The target is a DUF3224 domain-containing protein from Chloroflexota, and the sequence used here may be just one domain of it. The site is a broad surface of beta strands and their adjoining loops, mixing hydrophobic side chains with polar and charged ones.

Target sequence: MTTTKVVPKAVALVGTAEAFTSTAPDIDGDGTADESTCFTVELIDTDTNEVLGDATDCLSNITGDGDGLKIIGKTTFNFPEGQIVTRSETTVQPLLFGQNGFTHSTTAAPPLNGGSNILSATGDFAGATGSGTARLSGLVDMSQLGEEGILRCDYLFLIDL

The starting design is a 72-residue minibinder with a short strand and three helices: QPKKEYGPLSLEEIKEAVEESFGYDESKYKSEEDQYEKRLEYLKKKYEESGSIDDQLQYLATERNYEKYRRQ

Structure prediction before any mutation:
């Protein structure tokens, strides 16, 4: 029997690209600190255009195998209803090649070897630590990154508690 | 075929690495609409064959992104 319900949320992650190199705590979960690239973004509801909060994403363990990149990400999402800290395997593939830069298709999901990817959860998400999953997929527009320092992600979220 | 490992990359370097690692021939496509439509066909088939929630989410998100693109 399934009690899991899909509750899609359209959330834009809009960042000023003030990325920084950091030795972030254990991004990939192997017990040692990882060198990573981190950045902070606003969380915007793309249906209402309200700013919902912010997130910090730290990326490490980047590999490629001819089918795009895989990246391990550790993300802290600060939603109005609570905080979720996740660790995800992120797959990044080109979607549009073309003139003004390009758009990536990005999917973040629990890592291959199982389980929950929710490391910490508060508020309305409390109780999901170690048992729930958070997934996202959508479009990443990097066309304004070099000139304006802007990264825009337009994702659907799926949170299974 | 061989897996390539990268050191830490800046966001700009990630942008470049995605294109290099994908093994993609853009000459196969006539337009941005063609790229979207072929991507959606692929994702729909992948989801229908796997039944996985990850594939479903990817298809739905891409479909939503395409609808926004077309409204312009």
């Amino acid at each position: 029997m399934t009690t899991t319900k899909v509750v899609p949320k359209a959330v834009a992650l809009v960042g000023t690209a003030e990325a920084f190199t950091s030795t972030a705590p254990d991004i990939d979960g192997d017990g040692t600190a990882d060198e990573s690239t981190c950045f902070t973004v606003e969380l915007i509801d793309t249906d209402t255009n309200e700013v919902l909060g912010d997130a910090t994403d730290c990326l490490s363990n980047i590999t490629g195998d001819g089918d795009g990149l895989k990246i391990i990400g550790k993300t802290t999402f600060n939603f109005p209803e609570g905080q979720i800290v996740t660790r995800s395997e992120t797959t990044v593939q080109p979607l549009l090649f073309g003139q003004n830069g390009f758009t990536h298709s990005t999917t973040a999901a629990p890592p291959l070897n199982g389980g929950s990817n929710i490391l910490s959860a508060t508020g309305d998400f409390a109780g999901a630590t170690g048992s729930g999953t958070a997934r996202l997929s959508g479009l990443v527009d990097m066309s304004q990154l070099g000139e304006e320092g802007i990264l825009r992600c337009d994702y659907l979220f799926l949170i299974d508690l | 075929q061989p897996k390539k490992e990268y050191g830490p990359l800046s966001l700009e370097e990630i942008k470049e690495a995605v294109e290099e690692s994908f093994g993609y021939d853009e000459s196969k496509y006539k337009s941005e609409e063609d790229q979207y439509e072929k991507r959606l066909e692929y994702l729909k088939k992948k989801y229908e064959e796997s039944g996985s929630i990850d594939d479903q989410l990817q298809y739905l998100a891409t479909e939503r992104n395409y609808e926004k693109y077309r409204r312009q």

Nothing here is measured: the complexes are modeled, and every binding outcome is predicted from them. Each round mutates the best binder so far, called the baseline.

What do E12H, D54P, Q58Y and A61M do together? Binder D54 forms a salt bridge with target R135, A61 rests against target S137 and L156, and E12 and Q58 make only glancing contact. Predicted binding is much weaker, with no reliable pose. Proline may disrupt the third helix, or the larger side chains may crowd it.

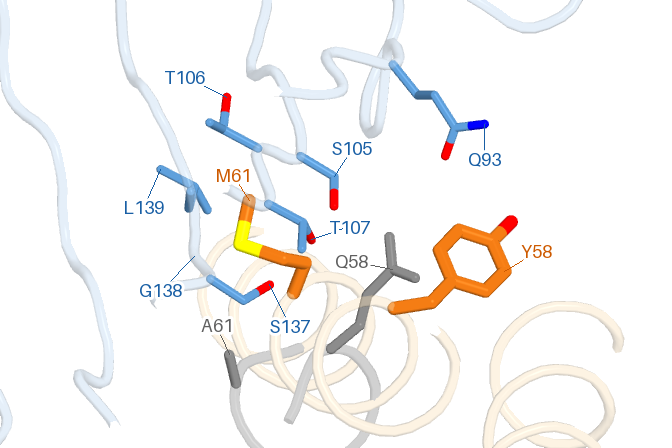
Q58Y and A61M overlaid on the earlier pose, with old side chains gray, new ones orange and target residues, including S105 and S137, blue. Here and below, any dashes link polar atoms that lie close in one sampled model; the text goes by what most predictions agree on, which may be fewer bonds.

How about V18A with D54R? Binder V18 nestles among target L69, V92 and P94, while D54 pairs with target R135. The variant comes out far behind in the prediction and cannot be placed with confidence. Turning a salt bridge into two facing positive charges is a plausible cause.

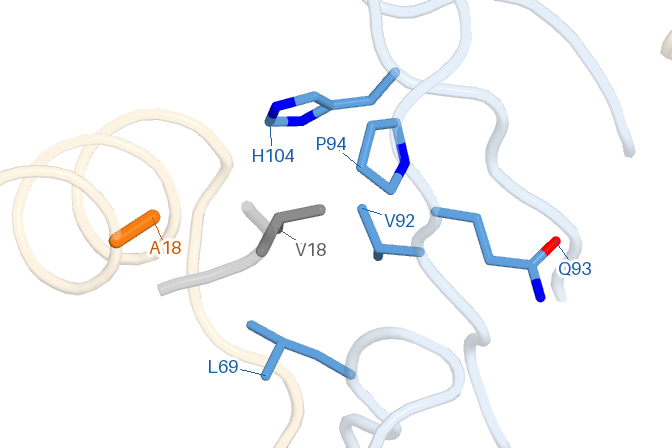
V18A overlaid on the earlier pose, near target L69, V92 and P94.

What happens with K4N and S21Y? Binder K4 hydrogen-bonds backbone to backbone with target G64, and S21 bonds to target G66 and G68. The pair is predicted to weaken binding greatly. Those bonds disappear, and the tyrosine meets target G64 and D65 instead. Its ring is probably too bulky for this glycine-rich loop.

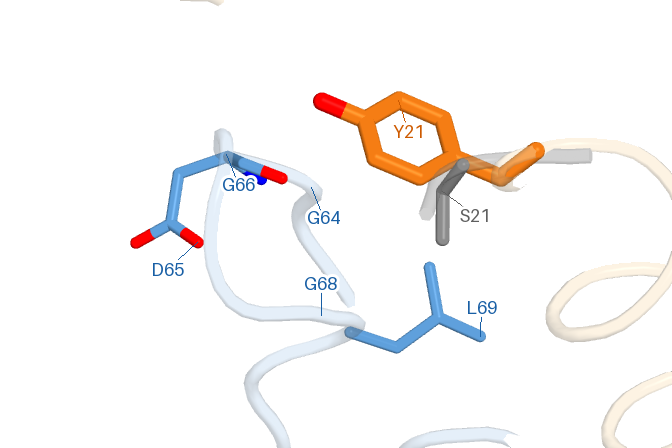
S21Y beside target G64, D65, G66 and G68.

Do L57I and K68R change anything? Binder L57 lies across target R135, L136, S137 and L158, and K68 forms a salt bridge with target D154. Predicted binding is essentially unchanged, so the baseline stays. Isoleucine adds target L156, and arginine keeps the bridge while approaching the like-charged target R152. Both seem to preserve the chemistry that matters.

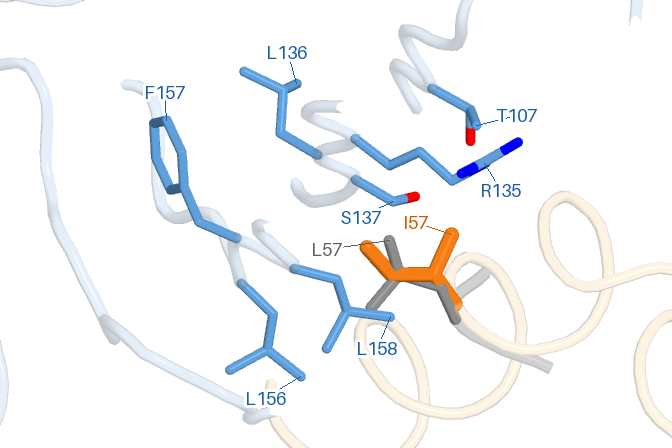
L57I against target R135, S137, L156 and L158.

Where do L11K and Q35K lead? Binder L11 touches target F39 and L145, while Q35 contacts target L96 and bonds to the backbone of target F97. By the model, this variant is far less likely to bind. No dependable pose emerges, but a charge in the leucine's hydrophobic surroundings is probably costly.

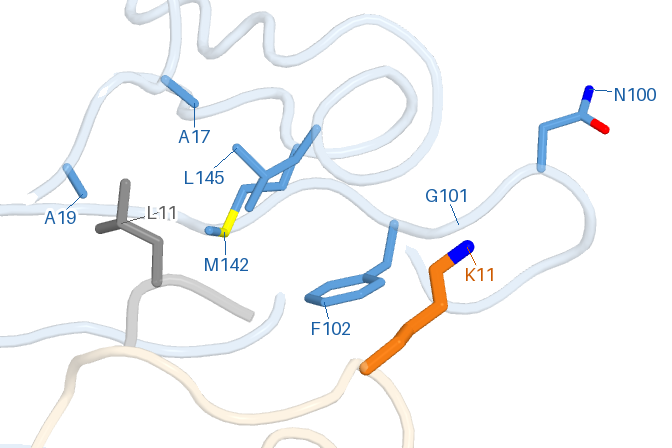
L11K overlaid on the earlier pose, near target F102, M142 and L145.

What about V18H with A61N? Binder V18 sits against target L69 and V92, and A61 against target S137 and L156. Predicted binding is sharply reduced, and the pose is uncertain. Larger polar side chains may not fit one or both spaces.

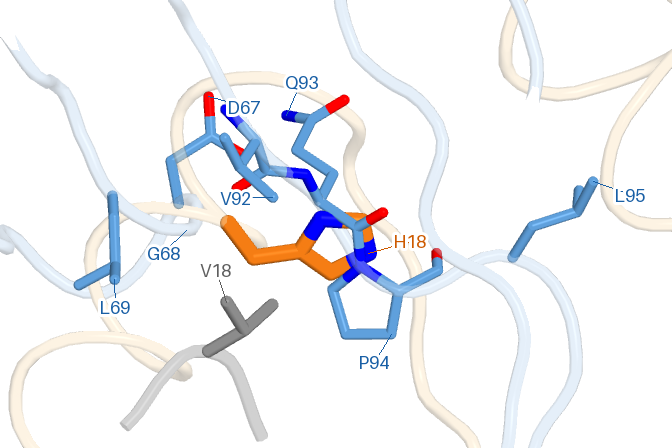
V18H overlaid on the earlier pose, near target L69, V92 and Q93.

How do L9A and L57F fare? Binder L9 leans on target I62 and bonds through its backbone to target T37, while L57 lies by target L158. Predicted binding is weaker. Alanine keeps the bond but loses the packing. Phenylalanine reaches target L156, yet binder I53 loses target L158, perhaps nudged aside by the ring.

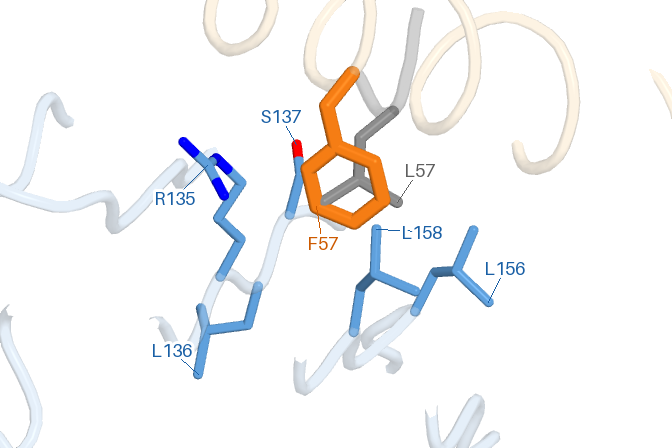
L57F among target R135, L156 and L158.

What comes of E12M and F22W? Binder E12 only grazes target L145 and G146, and F22 rests on target D67, Q93 and P94. The pair is predicted to strengthen binding and enters the baseline. Methionine now packs where glutamate grazed, tryptophan keeps the old ring's partners, and binder K15 and E19 gain target H104. Extra nonpolar surface likely helps, though neither mutation is tested alone.

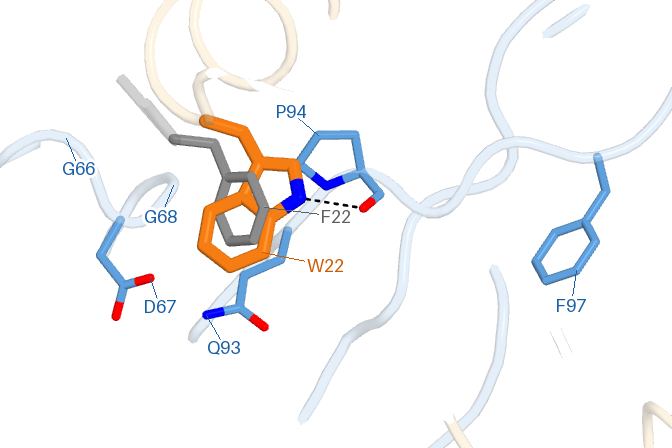
F22W beside target D67, Q93 and P94.

Do E5D and Y6F matter? Binder E5 brushes the target, while Y6 pairs its backbone with target I62 and packs against target I62, T63 and L69. The prediction is about level, and neither is kept. Phenylalanine retains those contacts, suggesting that the tyrosine's hydroxyl is dispensable.

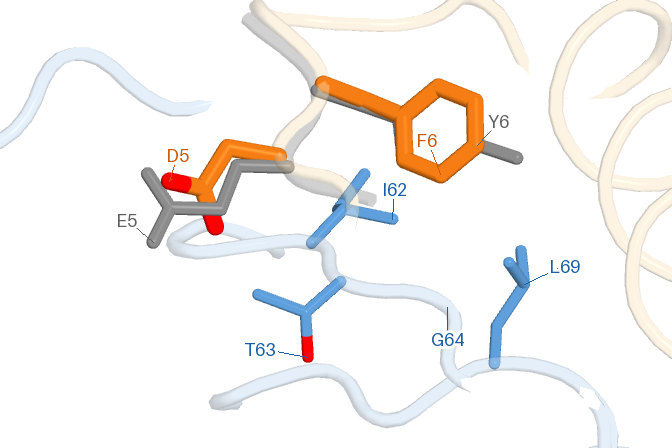
Y6F and E5D near target I62, T63 and L69.

What if V18S, R39H, Q58H and T62V arrive together? Binder V18 fills the space around target L69, V92 and P94, and R39 contacts target Q93 and L95. Binder Q58 and T62 make little or no contact. The variant comes out ahead in the prediction and becomes the baseline. Both histidines hydrogen-bond to target S105, and the new valine skims target L95. Serine keeps only target L69 and V92, so gains on the polar strand may be offsetting lost packing.

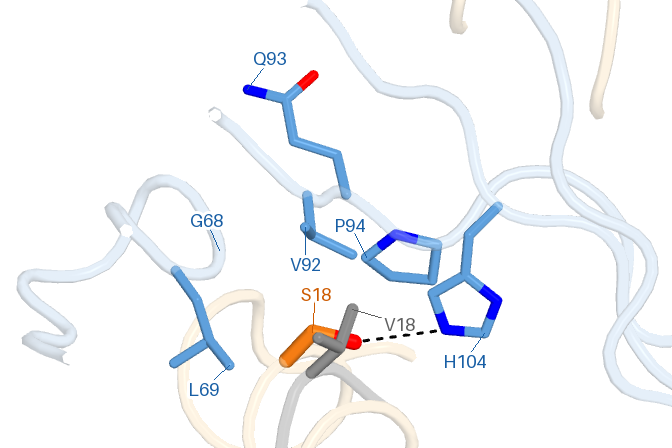
V18S near target L69, V92 and P94.

How does the binder respond to P2E and W22D? Its P2 hardly reaches target G64, whereas W22 covers target D67, G68, Q93 and P94. Predicted binding is reduced. Glutamate stays peripheral, and aspartate trades the ring's packing for a backbone bond to target G66, probably a poor exchange.

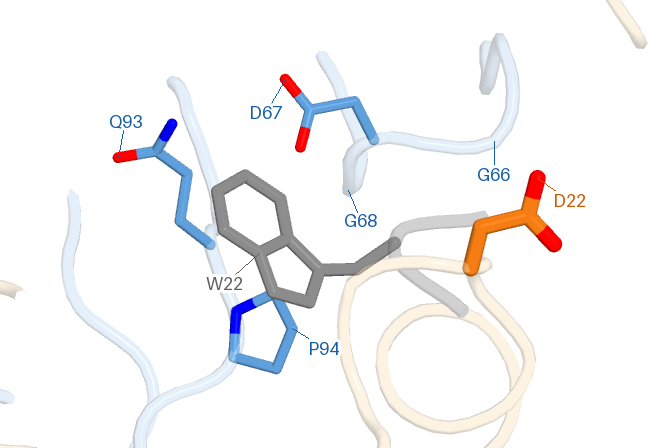
W22D beside target G66, D67 and P94.

What follows from Y6L, A17V, E32V and L43N? Binder Y6 pairs with target I62, A17 touches target L69, E32 touches target L96, and L43 grazes target Q93. The set is predicted to weaken binding severely. Despite added contacts with target Q93 and Q99, the binder's strand loses its backbone bonds to target I62 and G64. An aromatic ring at position 6 may hold that strand in place.

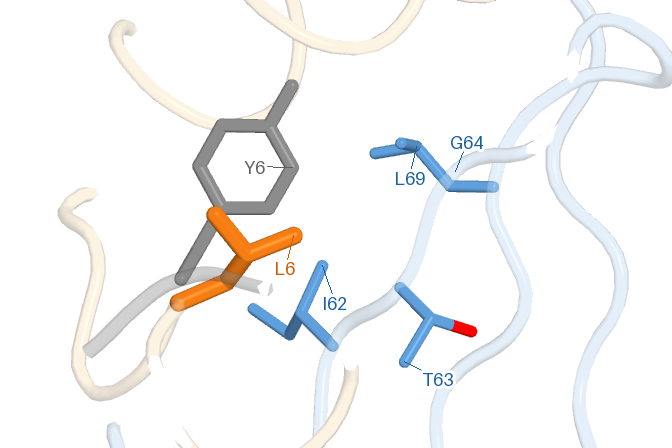
Y6L near target I62, T63 and L69.

And E26W with Q35F? Binder E26 touches target F97, while Q35 bonds to that residue's backbone and rests on target L96. The variant falls far behind in the prediction. Tryptophan takes up target L96, which phenylalanine scarcely reaches, and nearby binder Y36 and H39 lose contacts. The two rings may unsettle the second helix.

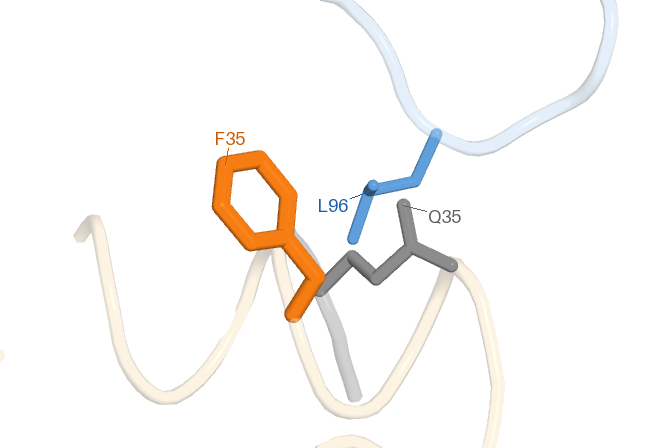
Q35F beside target L96, with the old binder overlaid on the new pose.

What do E19A and E32I bring? Binder E19 lies against target P94, and E32 against target L96. Predicted binding is improved, and both join the baseline. The old partners remain, while alanine adds target F97 and isoleucine adds target Q99. This largely hydrophobic loop plausibly prefers uncharged neighbors.

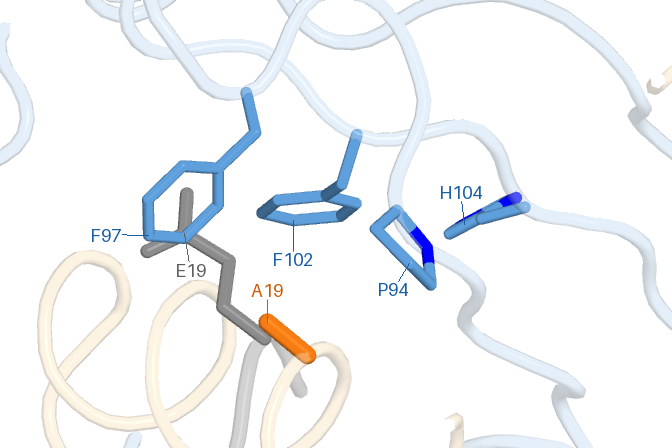
E19A near target P94 and F97.

Do I14V and S21A make a difference? Binder I14 packs among target L69, I71, V92 and F102, and S21 bonds to the backbone of target D65, G66 and G68. Predicted binding holds about steady, and the baseline stands. Valine makes only light contact, and alanine rests on target G68 without the bonds. The contacts do not readily explain why this costs so little.

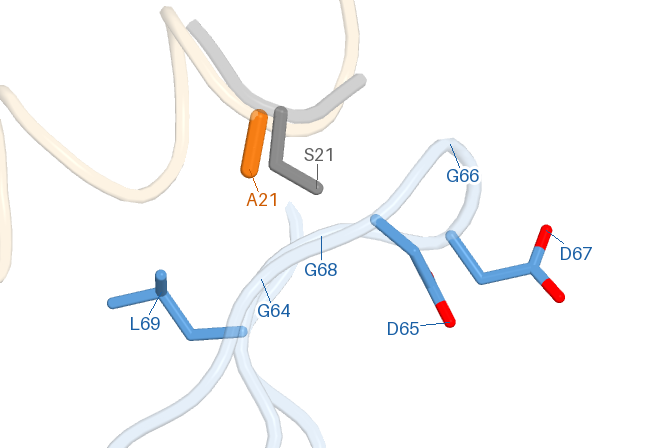
S21A beside target D65, G66 and G68.

What is the effect of L9Q, L11H, A19Y and Y24R? Binder L9 contacts target T37 and I62, L11 contacts target F39 and L151, and A19 and Y24 share target P94 and F97. Binding is much less likely, by the model. Histidine and tyrosine still pack, but glutamine and arginine have no stable partners, the pose shifts, and the strand pairing is lost. Removing several hydrophobic anchors probably loosens the fit.

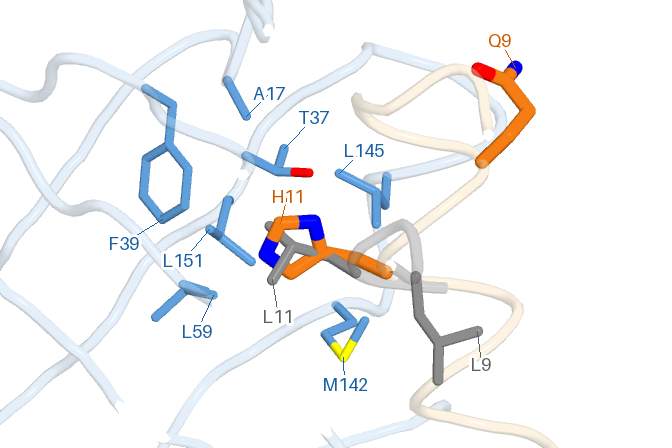
L11H and L9Q near target T37, F39 and L151.

How do Y24D and L60Y compare with the baseline? Binder Y24 spans target P94 and F97, and L60 just reaches target L156. The pair comes out behind in the prediction. Position 60 remains marginal and aspartate keeps only target F97, pointing to the lost ring and added charge as likely causes.

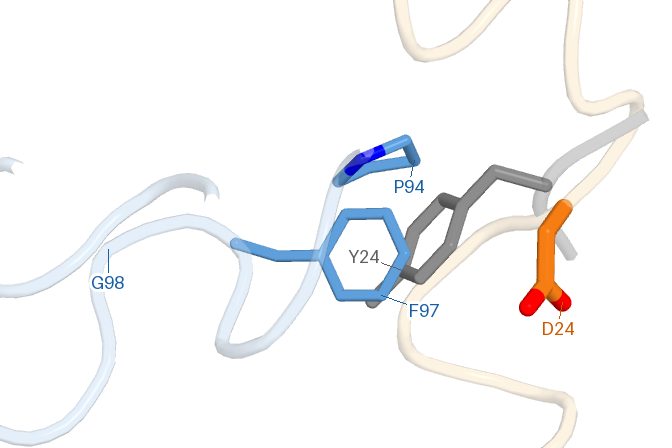
Y24D beside target P94 and F97.

What about K4W and L11R? Binder K4 pairs its backbone with target G64, and L11 sits against target F39 and L151. Predicted binding is far weaker. Tryptophan loses that bond and turns up at target L145, while arginine leaves the leucine's partners. As with lysine, a charge at position 11 seems poorly tolerated.

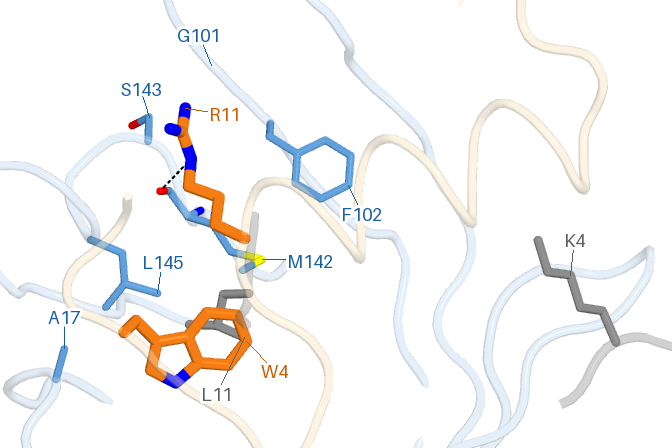
L11R and K4W near target F102, M142 and L145, with the old binder overlaid on the new pose.

The best design carries E12M, V18S, E19A, F22W, E32I, R39H, Q58H and T62V. Its modeled interface is confident, and its predicted binding is much stronger than that of the starting design.

Final sequence: QPKKEYGPLSLMEIKEASAESWGYDESKYKSIEDQYEKHLEYLKKKYEESGSIDDQLHYLAVERNYEKYRRQ

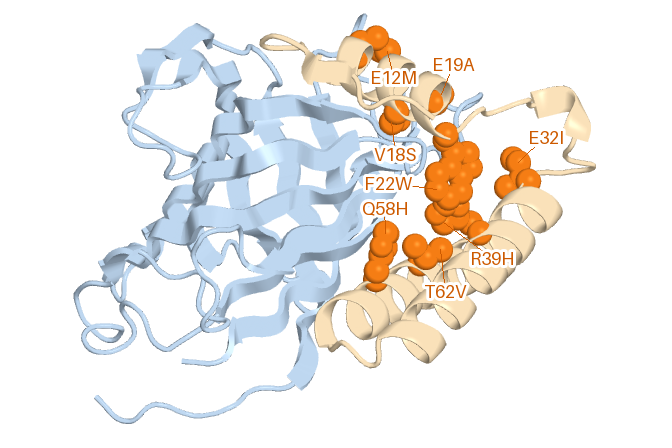
The final complex, with the target pale blue, the binder pale orange and side chains that differ from the start as orange spheres.

So what does this target want? Since the mutations come in groups, the lessons for single positions are inferences. The predictions favor a binder strand paired with target I62 and G64, supported by an aromatic ring at binder position 6 and leucines at 9 and 11. They also favor methionine at 12, small residues at 18 and 21, and nonpolar cover for the target's P94 to F97 loop: rings at binder positions 22 and 24, alanine at 19 and isoleucine at 32.

On the target's polar strands, the favored designs place histidines at binder positions 39 and 58. Their third helix keeps an aliphatic residue at 57 and alanine at 61, between salt bridges to target R135 and D154. The predictions argue against positive charge at binder position 11, aspartate at 22 or 24, bulk at 21 or 61, and proline or arginine at 54.